Researcher: How does a small protein grip a surface that mixes greasy side chains, charged groups and backbone in need of hydrogen-bond partners? That is the problem posed by this site on a CRP-like cAMP-binding protein from Desulfobaculum.

The target sequence is: MITLNDLKSVPMLQGLGDEALKKMLPLAHIETYAEDQIIYETNSHAENFYIVRSGKALLEGDLNEDVTVSLAALKPGYLFGWYALLPNSNHTMRARATESSEIIVIPGDGLRMLMDEDHDFGYRLMNRLYMLLKIRLDHRSEQFMKILARHPDLTSGTED

The starting minibinder is: DDAYIDDLAFQILLVVFNILLDVTDDDDDVDVYIRMRNKEGRIKFVRLRFPALLDPPNMSDDEVDAQYDEASREIKAALRKLEADQ

Predicted structure:
């Protein structure tokens, strides 16, 4: 049901090579989600990697009981829930399908076992994760500074 | 109240920032939805576009700053629209 091409289209998995992706395939299964169905909640245990095969999902965070902000950013080929690579990790945001969707689900425990059994695979995956984390850290620092510059106290009340 | 809207828009930008960190792909603008639930349980949505890249190719720092200013203005306008809707 799931093919090697399904995994090859995922940017985070690019560079692992066909042999590594073939080892991941047996770990994967498809789950279907209806429109508005919750995939995982904020702060829930991060059990699985998720890849959108078809449909669309979003990530969202609550400001308070009454206000939720959502980004409709998860299109076919997008991976989310990647904290599941580490044991005892939690999801930081809520994930929800915005339409009928097929999601490829890969258990984090299975990936960790594969990494323990095949250290070349483990090194390649962790190297990709490290590169992604480094890029995101750099972006977070710059984006945070730009958002801080838009703080109301910095943009008003000091005109003289 | 403009002070309330300004503060809420800033908090929304922080949430957008945090969510973008969880996304592995960055090839398009993203839709930002503001879901507001009133005390009666009704949900209202406002959709707007937000640039996903901090440092897009072929843009100056001034142009990037203008994108953030525009996003802030769009979020504030969306919040005012939500307050005007009953």
């Amino acid at each position: 049901m799931i093919t090697l091409n399904d995994l090859k289209s995922v940017p985070m998995l690019q560079g692992l090579g066909d042999e590594a992706l073939k080892k991941m395939l047996p770990l994967a299964h498809i789950e279907t989600y209806a429109e508005d169905q919750i995939i995982y909640e904020t702060n829930s245990h991060a059990e699985n990697f998720y890849i959108v095969r078809s449909g669309k999902a979003l990530l969202e965070g609550d400001l308070n009981e009454d206000v939720t902000v959502s980004l409709a950013a998860l299109k076919p080929g997008y991976l989310f829930g990647w904290y599941a690579l580490l044991p005892n990790s939690n999801h930081t945001m809520r994930a929800r399908a915005t339409e009928s969707s097929e999601i490829i689900v890969i258990p984090g425990d299975g990936l960790r076992m594969l990494m323990d059994e095949d250290h070349d695979f483990g090194y390649r995956l962790m190297n990709r994760l490290y590169m992604l984390l480094k890029i995101r850290l750099d972006h977070r620092s710059e984006q945070f500074m730009k958002i801080l510059a838009r703080h109301p106290d910095l943009t008003s009340g000091t005109e003289d | 109240d403009d002070a309330y809207i300004d503060d809420l828009a800033f908090q929304i930008l922080l949430v957008v920032f945090n969510i973008l960190l969880d996304v592995t792909d960055d090839d398009d603008d993203v839709d930002v939805y503001i879901r507001m639930r009133n005390k009666e349980g009704r949900i209202k949505f406002v959709r707007l576009r937000f640039p996903a890249l901090l440092d897009p190719p072929n843009m100056s720092d001034d142009e990037v700053d203008a994108q953030y200013d525009e996003a802030s203005r769009e979020i504030k306008a969306a919040l005012r629209k939500l307050e005007a809707d009953q």

Modeller: The binder lays its first helix between the target's strands and helices, pairs its first strand with a target strand, and adds contacts from an acidic loop and a second helix. All structures and outcomes here come from computation rather than measurement. Each variant is compared with the parent sequence, meaning the best design so far, and substitutions carry forward only when the variant improves on it.

Researcher: Binder L13, in the first helix, rests against target I147. Is L13→K a good idea or a bad idea for binding?

Modeller: A bad idea; predicted binding drops. Lysine finds no lasting partner, and binder F10 loses touch with target L148. A charged side chain probably suits this nonpolar patch poorly.

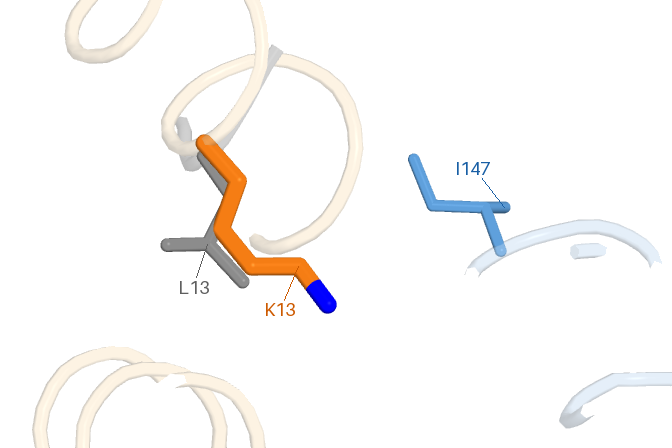
L13→K beside target I147, with the old side chain in gray, the new one in orange and the target in blue. Dashes in these pictures mark polar contacts in a single prediction; the text goes by what most predictions agree on, which may be fewer bonds.

Researcher: Binder I19, in the first helix, nestles among target L59, E60, L71 and M93, while binder D31 pairs its strand backbone with target A72. Does the I19→D/D31→R variant bind more tightly than the parent sequence?

Modeller: No; predicted binding is far weaker, and no reliable bound arrangement emerges. Burying aspartate in a largely hydrophobic pocket is a likely cause, but the two substitutions cannot be judged separately.

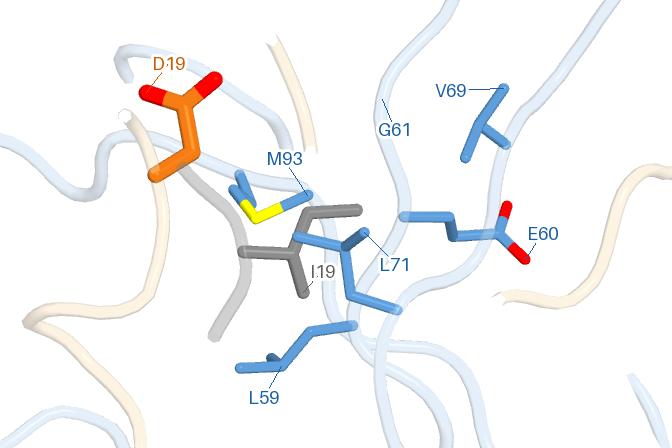
I19→D among target L59, E60, G61, V69, L71 and M93.

Researcher: Binder N18, in the first helix, only grazes target R140. What does N18→W do to affinity?

Modeller: It leaves predicted affinity about where it was. Tryptophan reaches target M93, while contacts elsewhere both form and break. Those changes may offset each other, and asparagine stays.

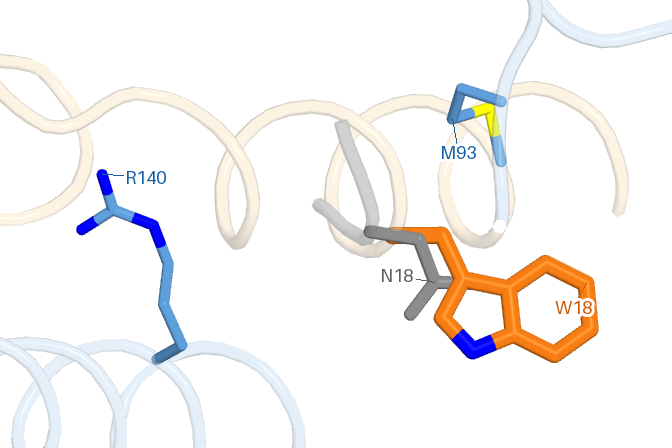
N18→W with target M93 and R140.

Researcher: In the second helix, binder D65 forms a salt bridge with target K146 and a backbone hydrogen bond to target R150. Is D65→T a gain, a loss or a wash?

Modeller: A wash, by prediction. Threonine leans on target R150 and gives up both polar interactions. The salt bridge seems dispensable, perhaps because water competes well for these charges.

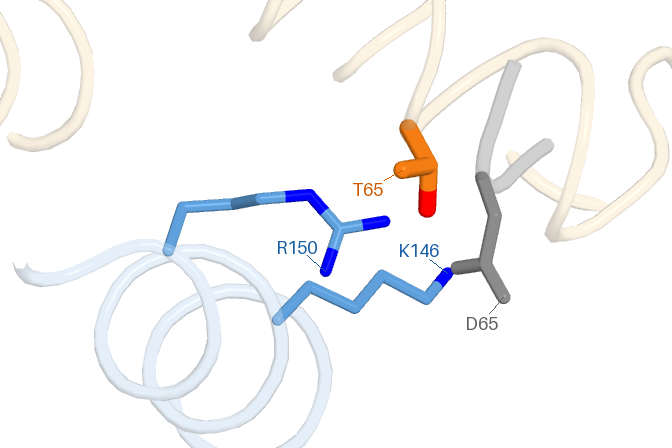
D65→T with target K146 and R150.

Researcher: Binder Y68, also in the second helix, lies against target K146 and I147. Does the Y68→F variant hold on more tightly?

Modeller: Seemingly not; its modelled grip stays similar. Phenylalanine keeps the contact with target I147, though not K146, suggesting that the tyrosine hydroxyl contributes little here.

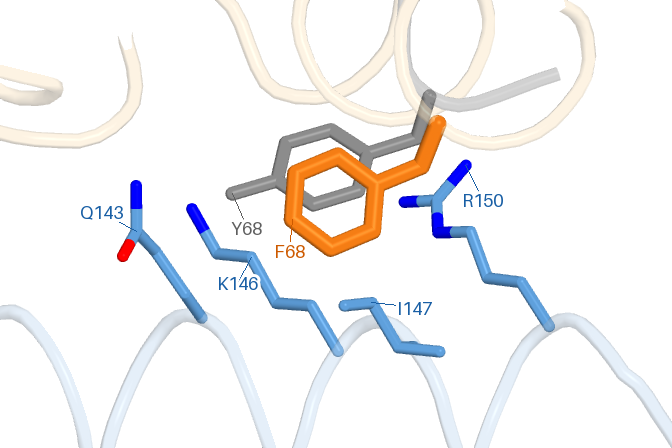
Y68→F with target Q143, K146, I147 and R150.

Researcher: On the binder's first strand, V32 touches target L71. Would you expect V32→W to help the binder engage?

Modeller: No, predicted engagement seems unaffected. Tryptophan covers target V69 as well as L71, but binder L20 loses its own contact with L71. There appears to be room for a large nonpolar group, though it may merely trade one contact for another.

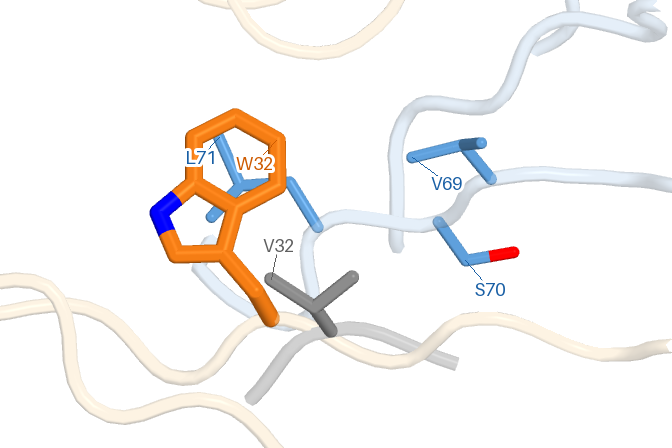
V32→W beside target V69, S70 and L71.

Researcher: Back to binder L13 and its contact with target I147. Is L13→V a good idea or a bad one?

Modeller: Bad; computed binding falls. Valine scarcely reaches target I147, and binder F10 shifts from target L148 to L154. Being nonpolar is apparently insufficient: valine is shorter than leucine, and branching next to the backbone makes it less comfortable in a helix.

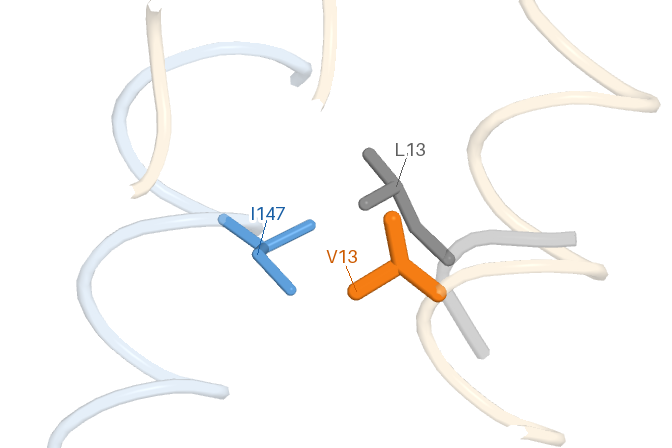
L13→V beside target I147.

Researcher: Binder F17, in the first helix, sits against target R140, Q143 and I147. Does the F17→R variant bind more tightly than the parent sequence?

Modeller: No; binding is predicted to be weaker. Arginine keeps only target Q143, and binder F10, L13 and L14 each lose a hydrophobic contact. A positive charge near target R140 may unsettle the packing along this helix.

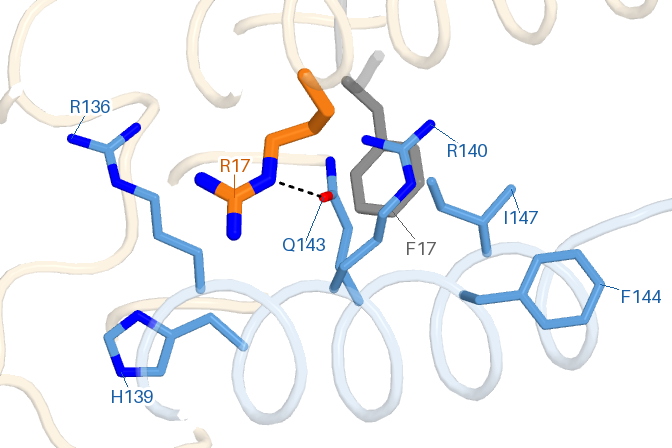
F17→R among target R136, H139, R140, Q143, F144 and I147.

Researcher: Binder D27, in the loop, makes a salt bridge with target K75 and a hydrogen bond to target Y78, while binder Y68 touches target K146 and I147. What does D27→E/Y68→I do to affinity?

Modeller: It leaves computed affinity essentially unchanged. Glutamate has no settled contact, whereas isoleucine touches target K146, I147 and R150. A loss in the loop could be balancing a gain in the helix, or neither may matter much.

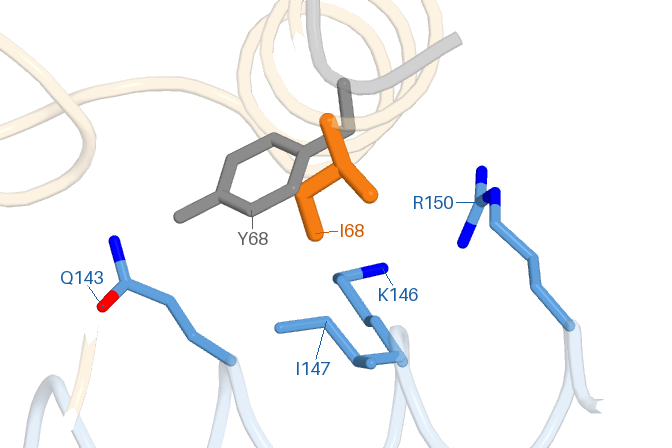
Y68→I with target Q143, K146, I147 and R150.

Researcher: Binder R35 pairs its strand backbone with target T68, and its charge sits near the likewise positive target R96. Is R35→F a gain, a loss or a wash?

Modeller: A predicted loss. The backbone pairing survives and the like charges no longer meet, so the local contacts don't explain it. Farther away, binder L13 parts from target I147 and binder D27 from target K75, but whether that matters is unclear.

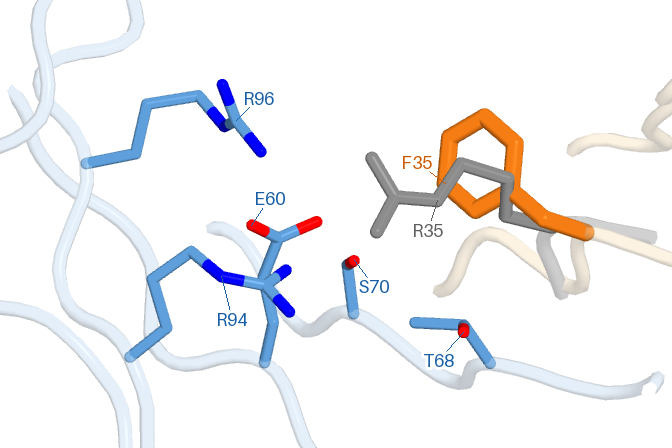
R35→F with target E60, T68, S70, R94 and R96.

Researcher: Binder V15, in the first helix, touches target L63 and V69, and binder D69, in the second, forms a salt bridge with target R150. Does the V15→I/D69→E variant hold on more tightly?

Modeller: Apparently not; the predicted grip is similar. Isoleucine retains target L63 but loses V69, while glutamate keeps the salt bridge and also lies along target R150. Both substitutions conserve their chemistry, which may explain the outcome, though opposing effects could be hidden.

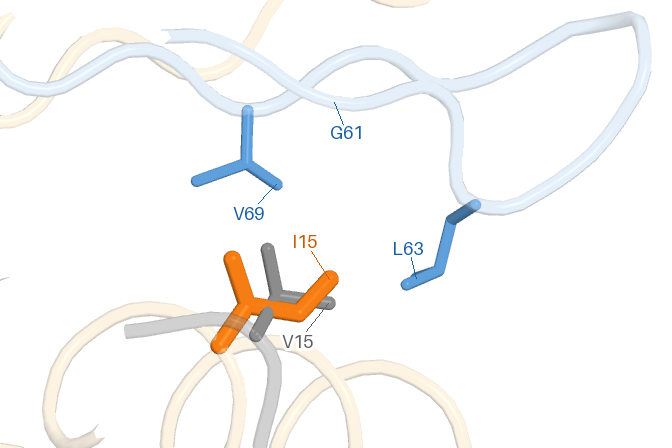
V15→I beside target G61, L63 and V69.

Researcher: The parent sequence still has L13 against target I147. Would you expect L13→R to help?

Modeller: No, it is expected to hinder engagement. Arginine does touch target I147, yet binder F10 again loses target L148. With lysine and valine also faring worse, I infer that leucine's shape and nonpolar character together matter more than simply reaching I147.

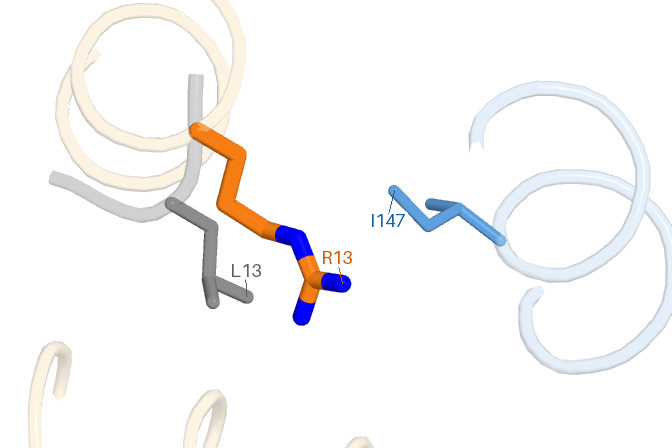
L13→R beside target I147.

Researcher: Next door, binder L14 lies against target F144 and I147. Is L14→H a good idea or a bad idea?

Modeller: A bad idea; modelled binding drops. Histidine only brushes target R140 and F144, and binder F17 loses target I147. The polar ring is probably a poor replacement for leucine on this greasy surface.

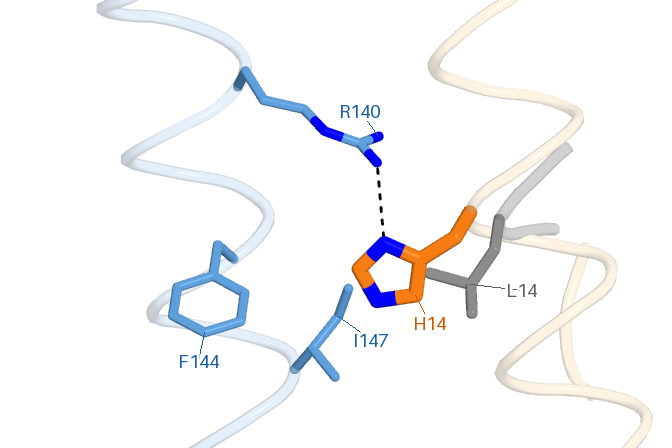
L14→H with target R140, F144 and I147.

Researcher: Return to binder V32, the strand residue touching target L71. Does the V32→N variant bind more tightly than the parent sequence?

Modeller: No; predicted binding is much weaker, and the binder cannot be placed on the target with confidence. Since tryptophan is tolerated, hydrophobic character seems more important here than size. Asparagine may also destabilize the strand. The parent sequence is still the starting design.

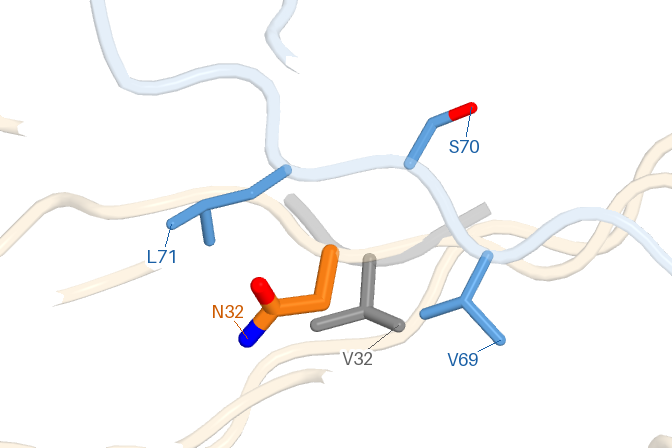
V32→N beside target V69, S70 and L71.

Researcher: Binder D25, in the loop, touches target Y78, and binder R35 pairs with target T68 close to target R96. Is D25→E/R35→K a gain, a loss or a wash?

Modeller: A predicted gain, so both substitutions enter the parent sequence. Glutamate reaches target P11 as well as Y78. Lysine preserves the backbone pairing without the close approach to target R96, and binder F17 picks up target F144. Longer reach in the loop could help, as could easing repulsion while keeping a polar side chain on the strand, but neither substitution can be credited alone.

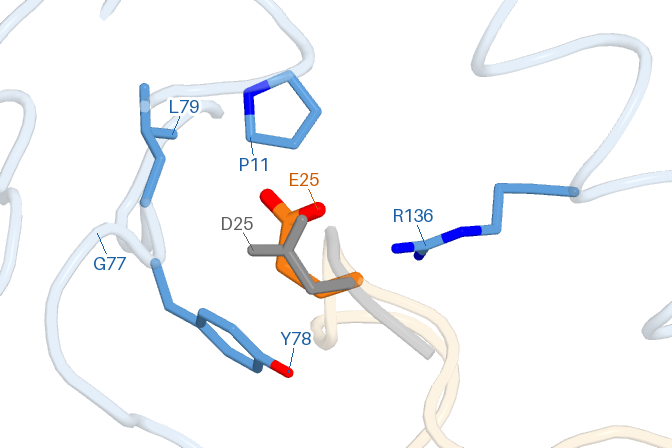
D25→E among target P11, G77, Y78, L79 and R136.

Researcher: In this parent sequence, binder F17 touches target R140, Q143, F144 and I147. Does the F17→L variant hold on more tightly?

Modeller: Seemingly yes, by prediction, and it carries forward. Leucine gives up target R140 but keeps Q143, F144 and I147, and binder L13 recovers a contact with I147 that the previous variant loses. Unlike arginine, leucine keeps the patch nonpolar, and its smaller bulk may let the helices settle together better than phenylalanine does.

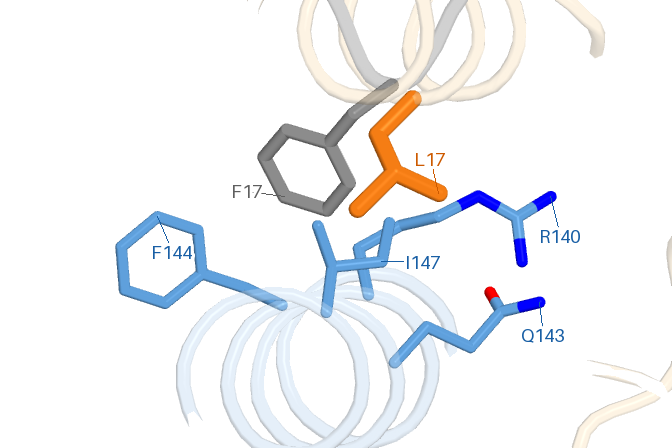
F17→L with target R140, Q143, F144 and I147.

Researcher: Binder V15 still rests on target L63 and V69. Would you expect V15→L to help the binder engage?

Modeller: Yes, it is predicted to help, and it is kept. Leucine holds both contacts and extends to target G61, while binder T24 gains packing against target W82 and L132. Leucine may fill the space better and suit the helix better than valine. The equally large isoleucine brings no gain, which points to shape, although that variant has a second substitution and an earlier parent sequence.

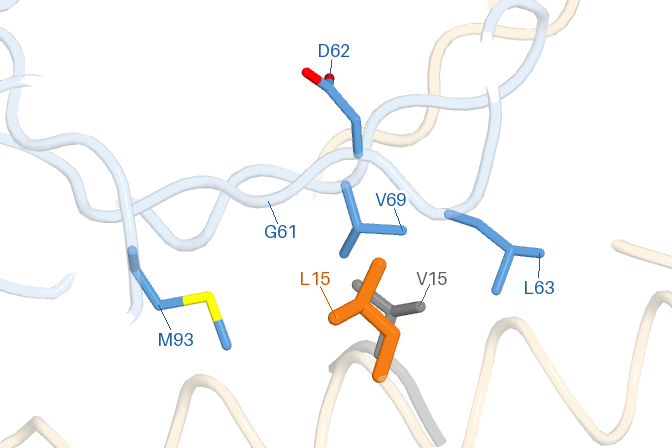
V15→L among target G61, D62, L63, V69 and M93.

Researcher: Which design is best overall?

Modeller: The one carrying V15→L/F17→L/D25→E/R35→K. It is predicted to bind far better than the starting design, and its interface is modelled with confidence.

Its sequence is: DDAYIDDLAFQILLLVLNILLDVTEDDDDVDVYIKMRNKEGRIKFVRLRFPALLDPPNMSDDEVDAQYDEASREIKAALRKLEADQ

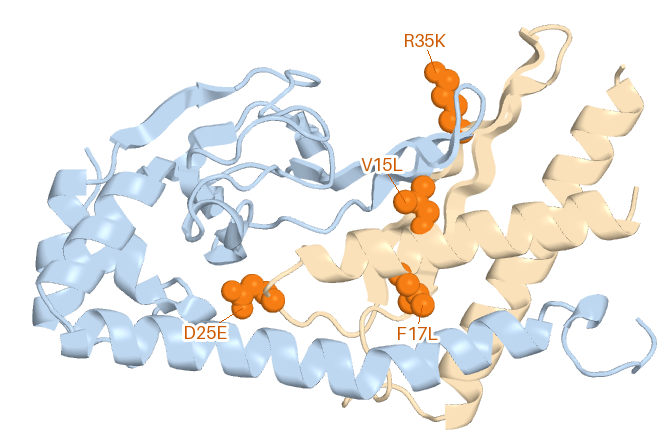
The whole final complex, with the target in pale blue, the binder in pale orange and the side chains that differ from the start as orange spheres.

Researcher: So what does this target want from a binder?

Modeller: The predictions favor a helix with well-fitted nonpolar side chains. Binder F10, L13, L14 and L17 gather around target I147 and its neighbors, while binder L15 and I19 cover the target strands around L63, V69 and L71. Leucine is the favored residue among those tried at binder positions 13, 14, 15 and 17.

Alongside that helix, the modelled binder strand pairs its backbone at positions 31, 33, 35 and 37 with target A72, S70, T68 and D66. Binder position 32 favors a hydrophobic side chain, small or large, and binder K35 is favored in combination with E25 in the loop. Binder positions 18, 65 and 68 appear more forgiving, as do 27 and 69 in paired substitutions.

The predictions argue against charged or polar groups at binder positions 13, 14, 17 and 32, and probably 19. They also disfavor shortening binder L13 to valine or placing phenylalanine at binder position 35. Extra bulk alone brings no predicted benefit, so they favor matching each side chain's shape and polarity to the patch it meets.